The target is a cytosolic fatty-acid binding proteins domain-containing protein from Hymenolepididae.

Target sequence: MEPFIGCWKYQTHENFDKFLNCVGVPYLISKIAVRMPASLSFARTENPDEYRTELSTITKTTGGIFKVGEGFQESTMRGGFMDSKIWLEDGVMKQEQNTDKGLIRTTRKIEGDTMFVTYNVGNIDSSQTYVKTS

Starting minibinder sequence: MTPLEKAFKALMDLLEEMGKNDEKEEKADKKMQAIAEKFIKKNNLDDIDKWSDENLTKLLMKIIKALKAQ

Predicted complex (target, then binder):
């Protein structure tokens, strides 16, 4: 988890508007949302092997508290919760999120101060980059 | 915040308040779609990915005004 600890600012995307639309964001909103700023963070809590993740946008902050490899409740932009799980495979962070629109599979890789993120739901693949800010 | 960011936040806050009522949420979605279609046609804007932030801001402000008039 150490490489992921910190705050990360959204930089670029590929096809993320289509990913958002596929998971239930209205078309027009998805086209504009990808132009908006966002920040992602991972932090240690006071408890061993426990982490906090937060995604902050101009409208809302979502996230949850998790232990690596254990299921947790992650808040959503709509104000509810979803079943989520985050684990590591060869230094790559993987996440699965169960939604009413399908299973979301996410990978996160660190290269220097850049995080490369991929998303899959059904037959839609997308990506983002984030840059470390702290 | 940019003008587009302000307009988007205002729209999202309005939609969240309206989403507390399923009938209002459905009407808002239909109205947004109708306004967007008219704006695209009037301005000959075919590919929304290529729209300027200014044109998107104008569209959002029209949608906000129409939703508040309900």
């Amino acid at each position: 988890m150490e490489p992921f600890i910190g705050c990360w600012k959204y930089q670029t995307h590929e096809n993320f508007d289509k990913f958002l639309n596929c998971v239930g964001v209205p078309y027009l909103i998805s086209k504009i949302a990808v132009r908006m700023p966002a920040s992602l963070s991972f932090a240690r809590t006071e408890n061993p092997d426990e982490y906090r993740t937060e995604l902050s946008t101009i409208t809302k902050t979502t996230g949850g508290i998790f232990k690596v490899g254990e299921g947790f409740q992650e808040s959503t932009m709509r104000g509810g919760f979803m079943d989520s799980k985050i684990w590591l495979e060869d230094g790559v962070m993987k996440q699965e999120q169960n939604t009413d629109k399908g299973l979301i599979r996410t990978t996160r890789k660190i290269e220097g101060d850049t995080m490369f993120v991929t998303y899959n739901v059904g037959n839609i693949d997308s990506s983002q980059t984030y840059v470390k800010t702290s | 915040m940019t003008p587009l960011e302000k307009a988007f936040k205002a729209l999202m806050d309005l939609l969240e308040e309206m989403g507390k009522n399923d009938e209002k949420e459905e009407k808002a979605d239909k109205k947004m779609q109708a306004i967007a279609e008219k704006f695209i046609k009037k301005n000959n804007l075919d590919d929304i990915d290529k729209w300027s932030d200014e044109n998107l801001t104008k569209l959002l402000m029209k949608i906000i005004k129409a939703l508040k008039a309900q």

All structures and effects on binding come from a structure prediction model and are presumably sensible estimates, but none has been measured.

## Candidate 1

Changing isoleucine 40 to methionine, in helix 2 of the binder, increases predicted affinity. Neither side chain keeps up a contact with the target, so the contacts do not explain the gain. The edit is carried forward into the parent sequence, the best design so far, from which each candidate is made and against which it is judged.

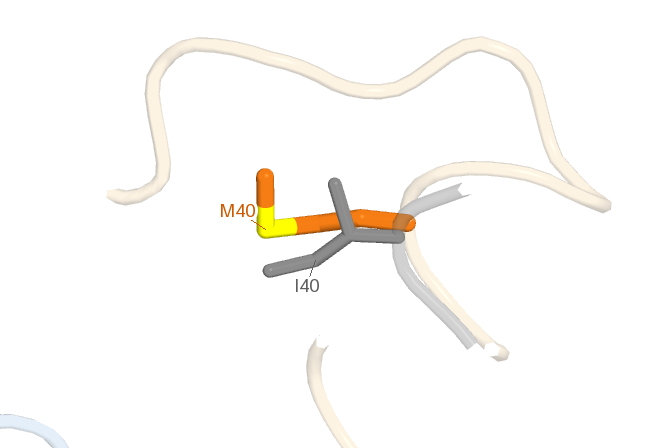
Isoleucine 40 to methionine, with the old side chain in gray and the new one in orange; target residues, blue in close-ups, are too distant to be drawn here. The close-ups each come from a single predicted structure, whose polar contacts are dashed; the description keeps to bonds found in a majority of the models.

## Candidate 2

This candidate combines methionine 12 to glutamine in helix 1 with leucine 59 to lysine and leucine 60 to arginine in helix 3. Predicted affinity falls sharply. In the parent sequence, Met12 lies against target Ile29 and Thr59, Leu59 against target Leu28, and Leu60 against target Ile32. The edited binder cannot be placed reliably, so its contacts are unknown. Polar and charged groups probably suit this largely hydrophobic surface poorly, although no single edit can be blamed. None is kept.

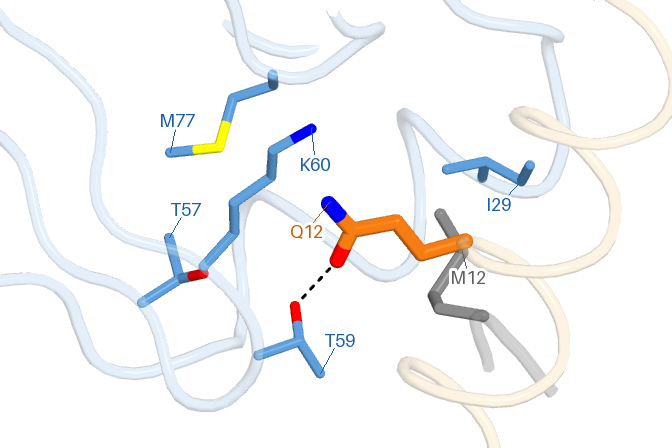
Methionine 12 to glutamine, with target Ile29, Thr57, Thr59, Lys60 and Met77.

## Candidate 3

Editing tryptophan 51 to alanine, in the binder loop between helices 2 and 3, leaves predicted affinity about the same. The backbone hydrogen bond to target Arg35 survives, as it needs no particular side chain, while binder Leu56 loses touch with target Ile32. The indole ring appears dispensable, but the edit brings no gain and is dropped.

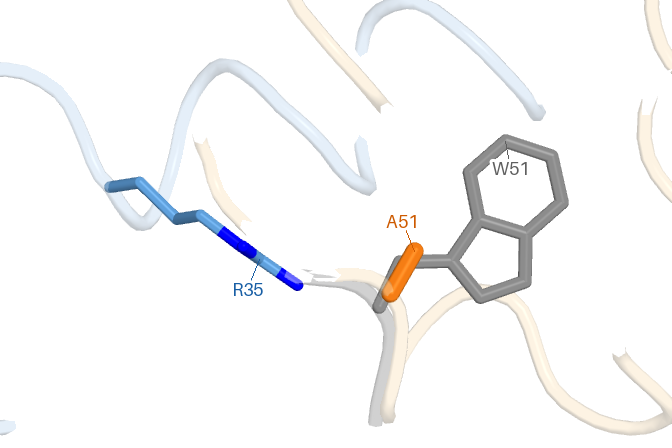
Tryptophan 51 to alanine, beside target Arg35.

## Candidate 4

With leucine 60 changed to tryptophan in helix 3, predicted affinity is much lower. Leu60 contacts target Ile32, and the larger ring reaches target Leu28 as well. Binder Leu4 gains contact with target Ile32, and binder Ala36 takes up contact with target Leu28 as binder Leu59 loses it. The bulky ring may disturb the fit around these hydrophobic residues even as it touches more of them. Leu60 stays.

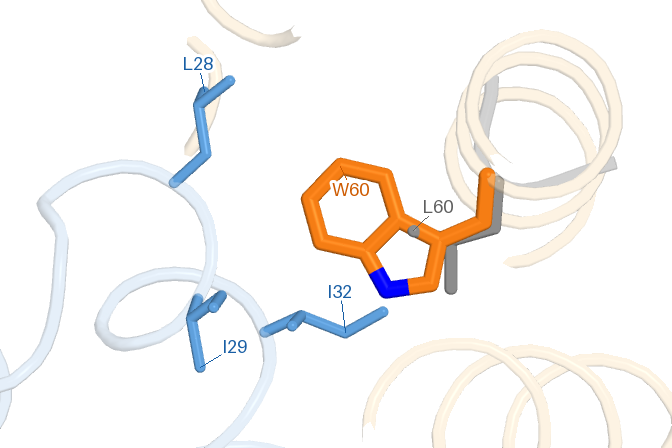
Leucine 60 to tryptophan, with target Leu28, Ile29 and Ile32.

## Candidate 5

The edit is phenylalanine 8 to tyrosine in helix 1, and predicted affinity is essentially unchanged. Phe8 sits among target Ile29, Ile32, Ala33, Met36 and Ile58. Tyrosine keeps all of these and adds target Thr59, while binder Asp29 comes against target Pro26. The shared aromatic ring seems to be what suits this hydrophobic patch, with the hydroxyl merely tolerated. The parent sequence keeps Phe8.

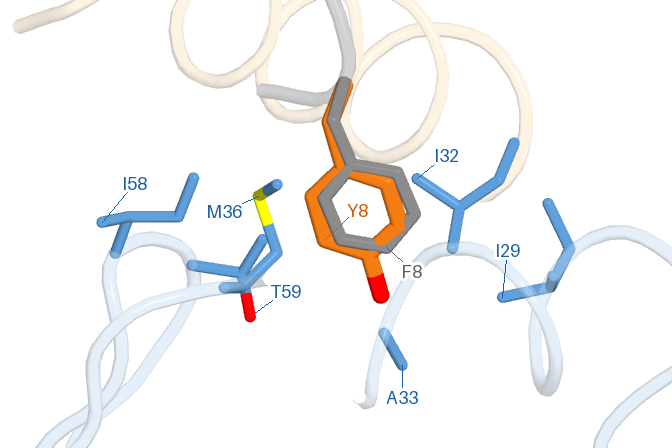
Phenylalanine 8 to tyrosine, among target Ile29, Ile32, Ala33, Met36, Ile58 and Thr59.

## Candidate 6

For lysine 9 to arginine, also in helix 1, the predicted effect is neutral. Both side chains only graze target Ile58 and Thr59. The edit preserves the positive charge, and the guanidinium group finds no new partner, which may be why it matters so little. Lys9 is retained.

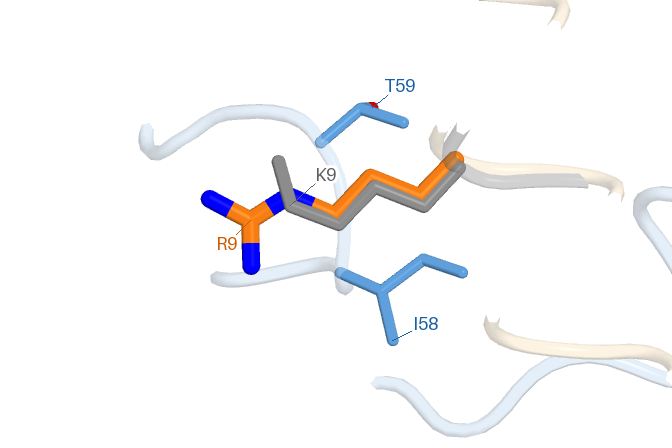
Lysine 9 to arginine, near target Ile58 and Thr59.

## Candidate 7

When alanine 36 is changed to valine in helix 2, predicted affinity decreases. Alanine just brushes target Leu28, whereas valine rests against it. Closer hydrophobic contact is therefore no guarantee of improvement. The branched side chain may crowd the site, and valine also favors a helix less than alanine does. The edit is discarded.

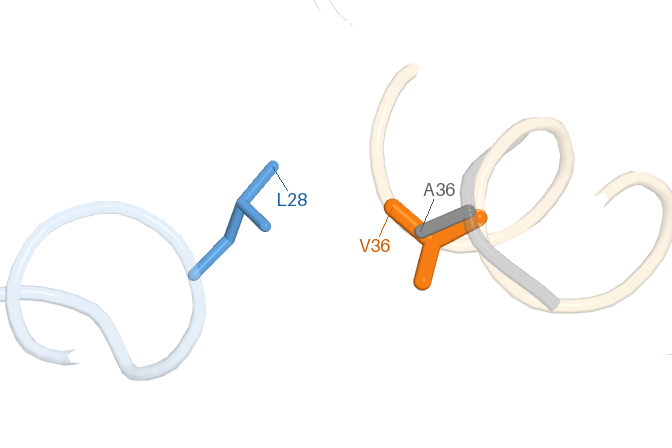
Alanine 36 to valine, beside target Leu28.

## Candidate 8

Changing tryptophan 51 to glutamine in the loop leaves predicted affinity roughly level. Gln51 preserves the backbone hydrogen bond to target Arg35, although binder Ile48 loses its own. Binder Asp29 and Met32 gain contact with target Pro26 and Ile29, respectively, while binder Leu56 and Leu59 part from target Ile32 and Leu28. These shifts may offset one another. The parent sequence stands.

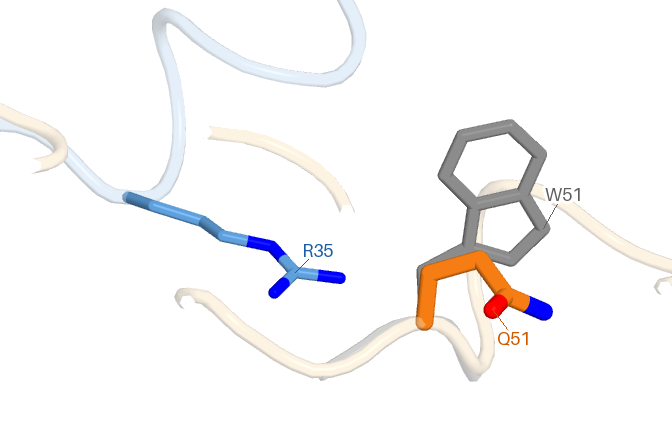
Tryptophan 51 to glutamine, with target Arg35.

## Candidate 9

Here leucine 4 to phenylalanine and methionine 12 to valine, both in helix 1, accompany glutamine 33 to asparagine in helix 2. Predicted affinity rises. Where Leu4 touches only target Met36, Phe4 spans target Ile32, Arg35 and Met36. Val12 keeps methionine's contact with target Thr59 but gives up target Ile29, which binder Leu11, Leu15 and Met32 now meet. Asn33 lightly brushes target Tyr27 and Leu28, whereas Gln33 has no lasting contact. Binder Ile48 and Asp49 lose their backbone hydrogen bonds to target Arg35.

Broader hydrophobic coverage of the target helix could explain the gain, but the contributions of the edits cannot be separated. All three enter the parent sequence.

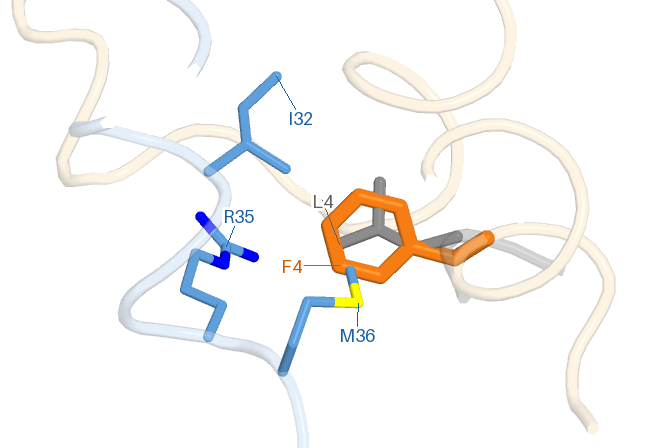
Leucine 4 to phenylalanine, with target Ile32, Arg35 and Met36.

## Candidate 10

Shortening isoleucine 63 to valine in helix 3 has no appreciable effect on predicted affinity. Either residue sits at the edge of contact with target Leu28. Elsewhere, binder Val12 reaches target Ile29, binder Asp29 forms a hydrogen bond to the backbone of target Tyr27, binder Met32 shifts from target Ile29 to Pro26, and binder Ala36 leaves target Leu28. Position 63 appears peripheral, and the edit is not adopted.

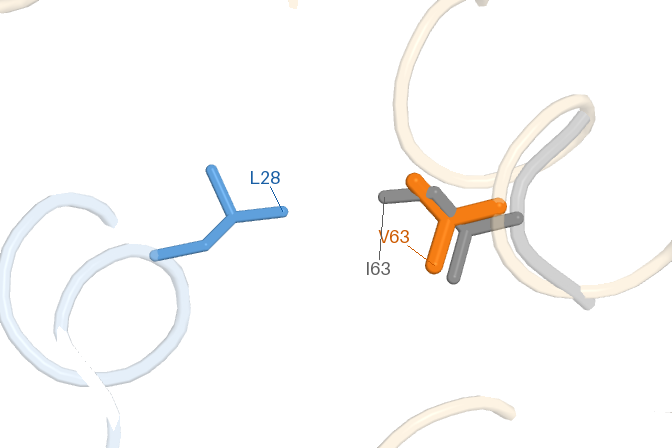
Isoleucine 63 to valine, near target Leu28.

## Candidate 11

With lysine 20 changed to histidine, in the loop after helix 1, predicted affinity holds about steady. Lys20 lies along target Arg78 and hydrogen-bonds to its backbone. His20 loses the packing but still forms a hydrogen bond to that arginine, which may be an adequate substitute. Lys20 remains.

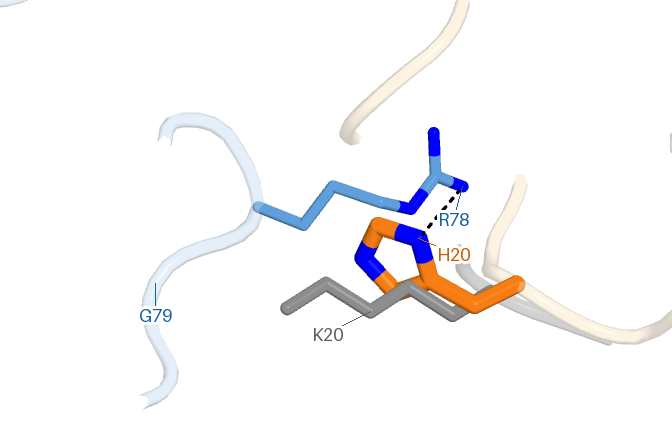
Lysine 20 to histidine, with target Arg78 and Gly79.

## Candidate 12

The edit is isoleucine 48 to valine, in the loop before helix 3, and the predicted effect is strongly negative. Ile48 rests against target Lys31. Valine keeps that contact and adds target Leu28, which also gains binder Met32 as a neighbor and loses binder Ala36. The contacts do not readily explain so large a cost for one methylene group, though isoleucine may help to position the loop. The edit is rejected.

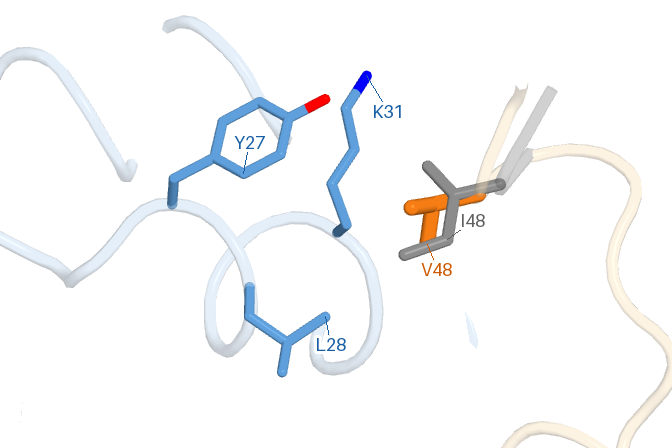
Isoleucine 48 to valine, with target Tyr27, Leu28 and Lys31.

## Candidate 13

Tryptophan 51 to alanine recurs, now in a parent sequence carrying the edits of candidate 9. Predicted affinity hardly moves. As before, the backbone hydrogen bond to target Arg35 persists and binder Leu56 separates from target Ile32, supporting the view that position 51 binds through its main chain. Trp51 is left in place.

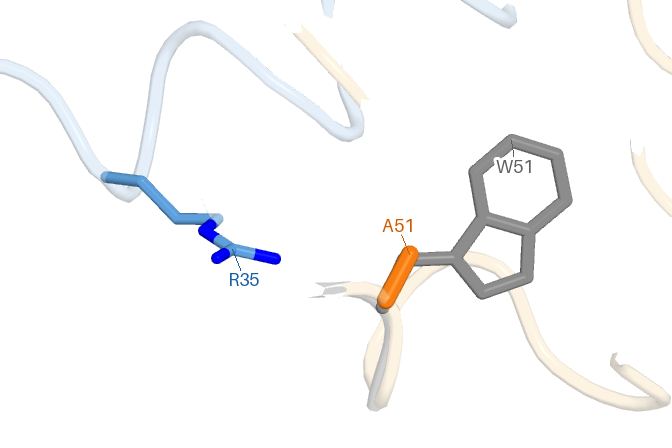
Tryptophan 51 to alanine, next to target Arg35.

## Candidate 14

This candidate joins lysine 24 to glutamine in helix 2, tryptophan 51 to alanine in the loop and leucine 60 to methionine in helix 3. Predicted affinity is similar to that of the parent sequence. Position 24 has no stable target contact in either form, Ala51 keeps the backbone bond to target Arg35, and Met60 meets target Ile32 as leucine does. Binder Glu5, Phe8 and Met32 pick up target Ile58, Thr59 and Leu28, respectively, while binder Leu56 loses target Ile32. Flexible and close to leucine in size, methionine plausibly fits where tryptophan does not. The edits are set aside.

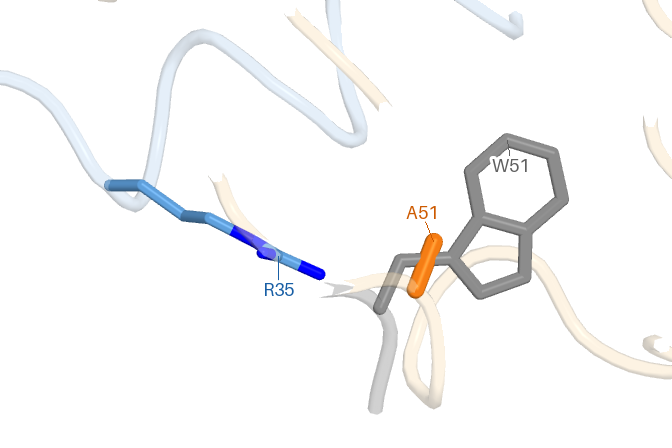
Tryptophan 51 to alanine, shown with target Arg35.

## Candidate 15

Leucine 15 to valine in helix 1 comes with leucine 60 to methionine and isoleucine 63 to valine in helix 3, and the predicted effect is neutral. Each position keeps its target partner: Ile29 for position 15, Ile32 for position 60 and, marginally, Leu28 for position 63. Binder Glu5 replaces Lys9 against target Ile58, binder Val12 replaces Leu11 and Met32 against target Ile29, and binder Phe8 adds target Thr59. The interface seems to absorb these conservative hydrophobic edits by rearranging. None is carried forward.

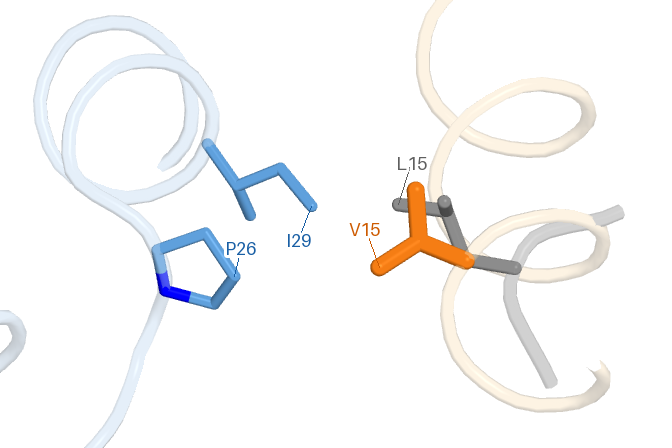
Leucine 15 to valine, with target Pro26 and Ile29.

## Candidate 16

On changing isoleucine 48 to alanine in the loop, predicted affinity falls steeply. Ala48 still touches target Lys31 and gains a backbone hydrogen bond to target Arg35. However, binder Asp49 loses its salt bridge to target Lys31, along with its proximity to the like-charged target Asp17. Binder Met32 gains target Pro26 and Leu28, and binder Trp51 also reaches that leucine.

The lost salt bridge may contribute, but valine is also very costly without that loss. An inference that fits both is that the loop needs the full bulk of isoleucine to sit well. Ile48 is kept.

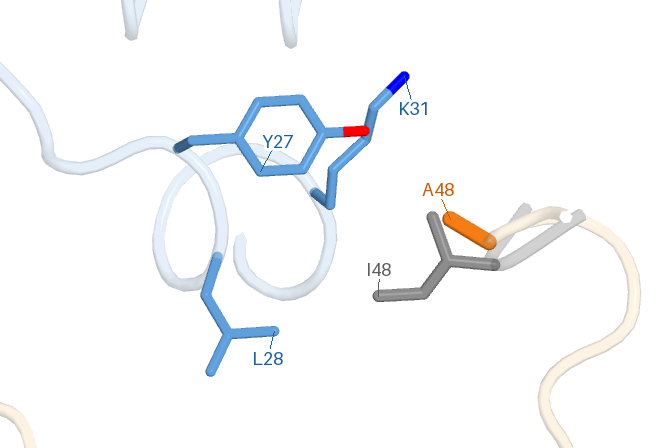
Isoleucine 48 to alanine, with target Tyr27, Leu28 and Lys31.

## Candidate 17

Phenylalanine 4 to leucine and valine 12 to methionine restore the starting helix 1, alongside aspartate 29 to asparagine in helix 2. Predicted affinity stays about the same. Leu4 retains target Met36 but not Ile32 or Arg35, Met12 adds target Ile29 to Thr59, and Asn29 touches target Pro26 as aspartate does. Binder Ile48 and Asp49 recover their backbone bonds to target Arg35, while binder Lys9 leaves target Ile58 and binder Leu11 and Leu15 leave target Ile29.

Phe4 and Val12 thus seem inessential in this setting. Binder Asn33 may matter in candidate 9, or Asn29 may compensate here, but neither is tested alone. The parent sequence is unchanged.

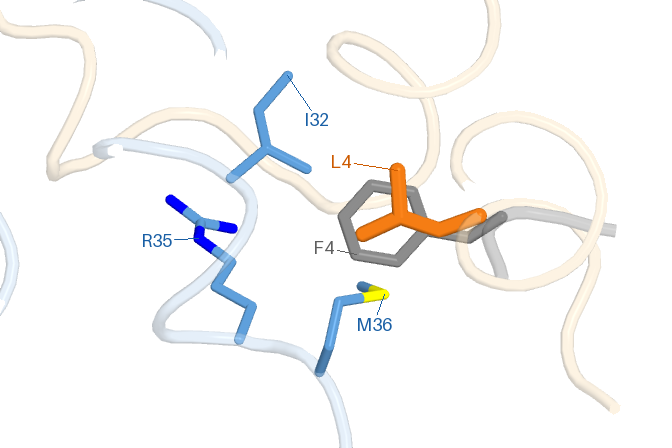
Phenylalanine 4 to leucine, with target Ile32, Arg35 and Met36.

## Candidate 18

The edits are glutamate 5 to threonine and leucine 15 to lysine in helix 1, with alanine 36 to isoleucine in helix 2. Predicted affinity is far lower. Position 5 trades target Met36 and Pro37 for Ile58. Lys15 still meets target Ile29, and Ile36 still meets target Leu28. Binder Met1 loses target Ile58 and binder Leu11 and Met32 lose target Ile29, although binder Ile48 and Asp49 regain backbone bonds to target Arg35.

A charge beside target Ile29 is plausibly unfavorable, and isoleucine at binder position 36 may share the drawbacks of valine, but the loss cannot be apportioned. All three edits are dropped.

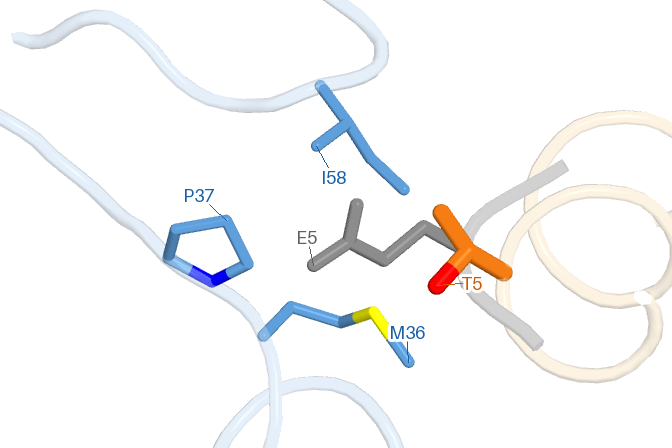
Glutamate 5 to threonine, with target Met36, Pro37 and Ile58.

## Candidate 19

Helix 1 receives phenylalanine 8 to methionine, lysine 9 to tryptophan and leucine 11 to threonine. Predicted affinity decreases greatly. Met8 holds target Ile32, Ala33 and Met36 but misses the ring's contacts with target Ile29 and Ile58. Position 9 moves from target Ile58 to Thr59, where tryptophan also forms a hydrogen bond, and Thr11 only skims target Ile29, against which leucine rests. Binder Val12 and Ala36 lose target Thr59 and Leu28, respectively. Binder Glu5 gains target Ile58, and the backbone bonds from binder Ile48 and Asp49 to target Arg35 return. Thinner hydrophobic cover around target Ile29 is a likely cause, though no edit is isolated. None is retained.

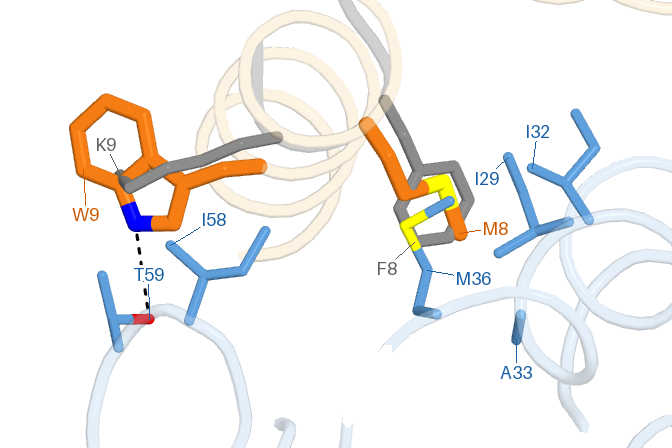
Phenylalanine 8 to methionine and lysine 9 to tryptophan, with target Ile29, Ile32, Ala33, Met36, Ile58 and Thr59.

## Final design and target preferences

Candidate 9 is the best design overall, with a confidently modelled interface and higher predicted affinity than the start. It differs from the starting binder by Phe4, Val12, Asn33 and Met40.

Final sequence: MTPFEKAFKALVDLLEEMGKNDEKEEKADKKMNAIAEKFMKKNNLDDIDKWSDENLTKLLMKIIKALKAQ

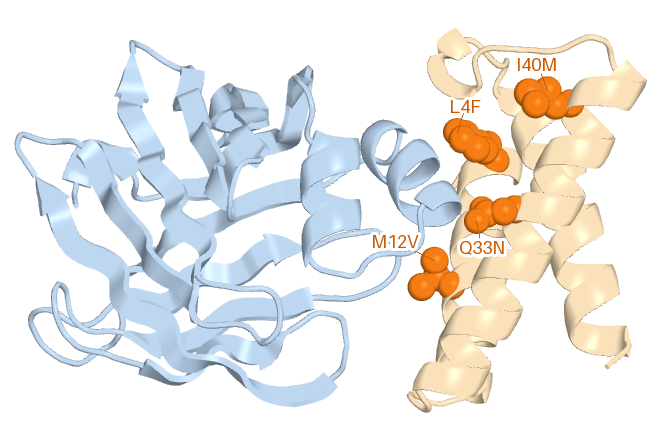
The final complex, with the target in pale blue, the binder in pale orange and side chains that differ from the start as orange spheres.

The predictions favor a binder that covers target Leu28, Ile29, Ile32, Met36 and Ile58 with hydrophobic side chains of matched size. On the binder, this means an aromatic ring at position 8, nonpolar residues at 4, 11, 12, 15, 56 and 59, leucine or methionine at 60, a small alanine at 36 and isoleucine at 48. Met40 is also favored, for reasons the contacts do not reveal. Around this core, binder Glu25, Asp49 and Asp53 form modelled salt bridges with target Arg78, Lys31 and Arg35, respectively, although no edit tests them directly. Binder positions 9, 20 and 63 tolerate arginine, histidine and valine in turn, and position 51 accepts alanine or glutamine.

The predictions disfavor shrinking binder Ile48, placing a larger, branched residue at position 36 or putting tryptophan at 60. On the evidence of combined edits only, they also disfavor removing the ring at position 8 and turning polar or charged side chains toward target Leu28, Ile29 and Ile32.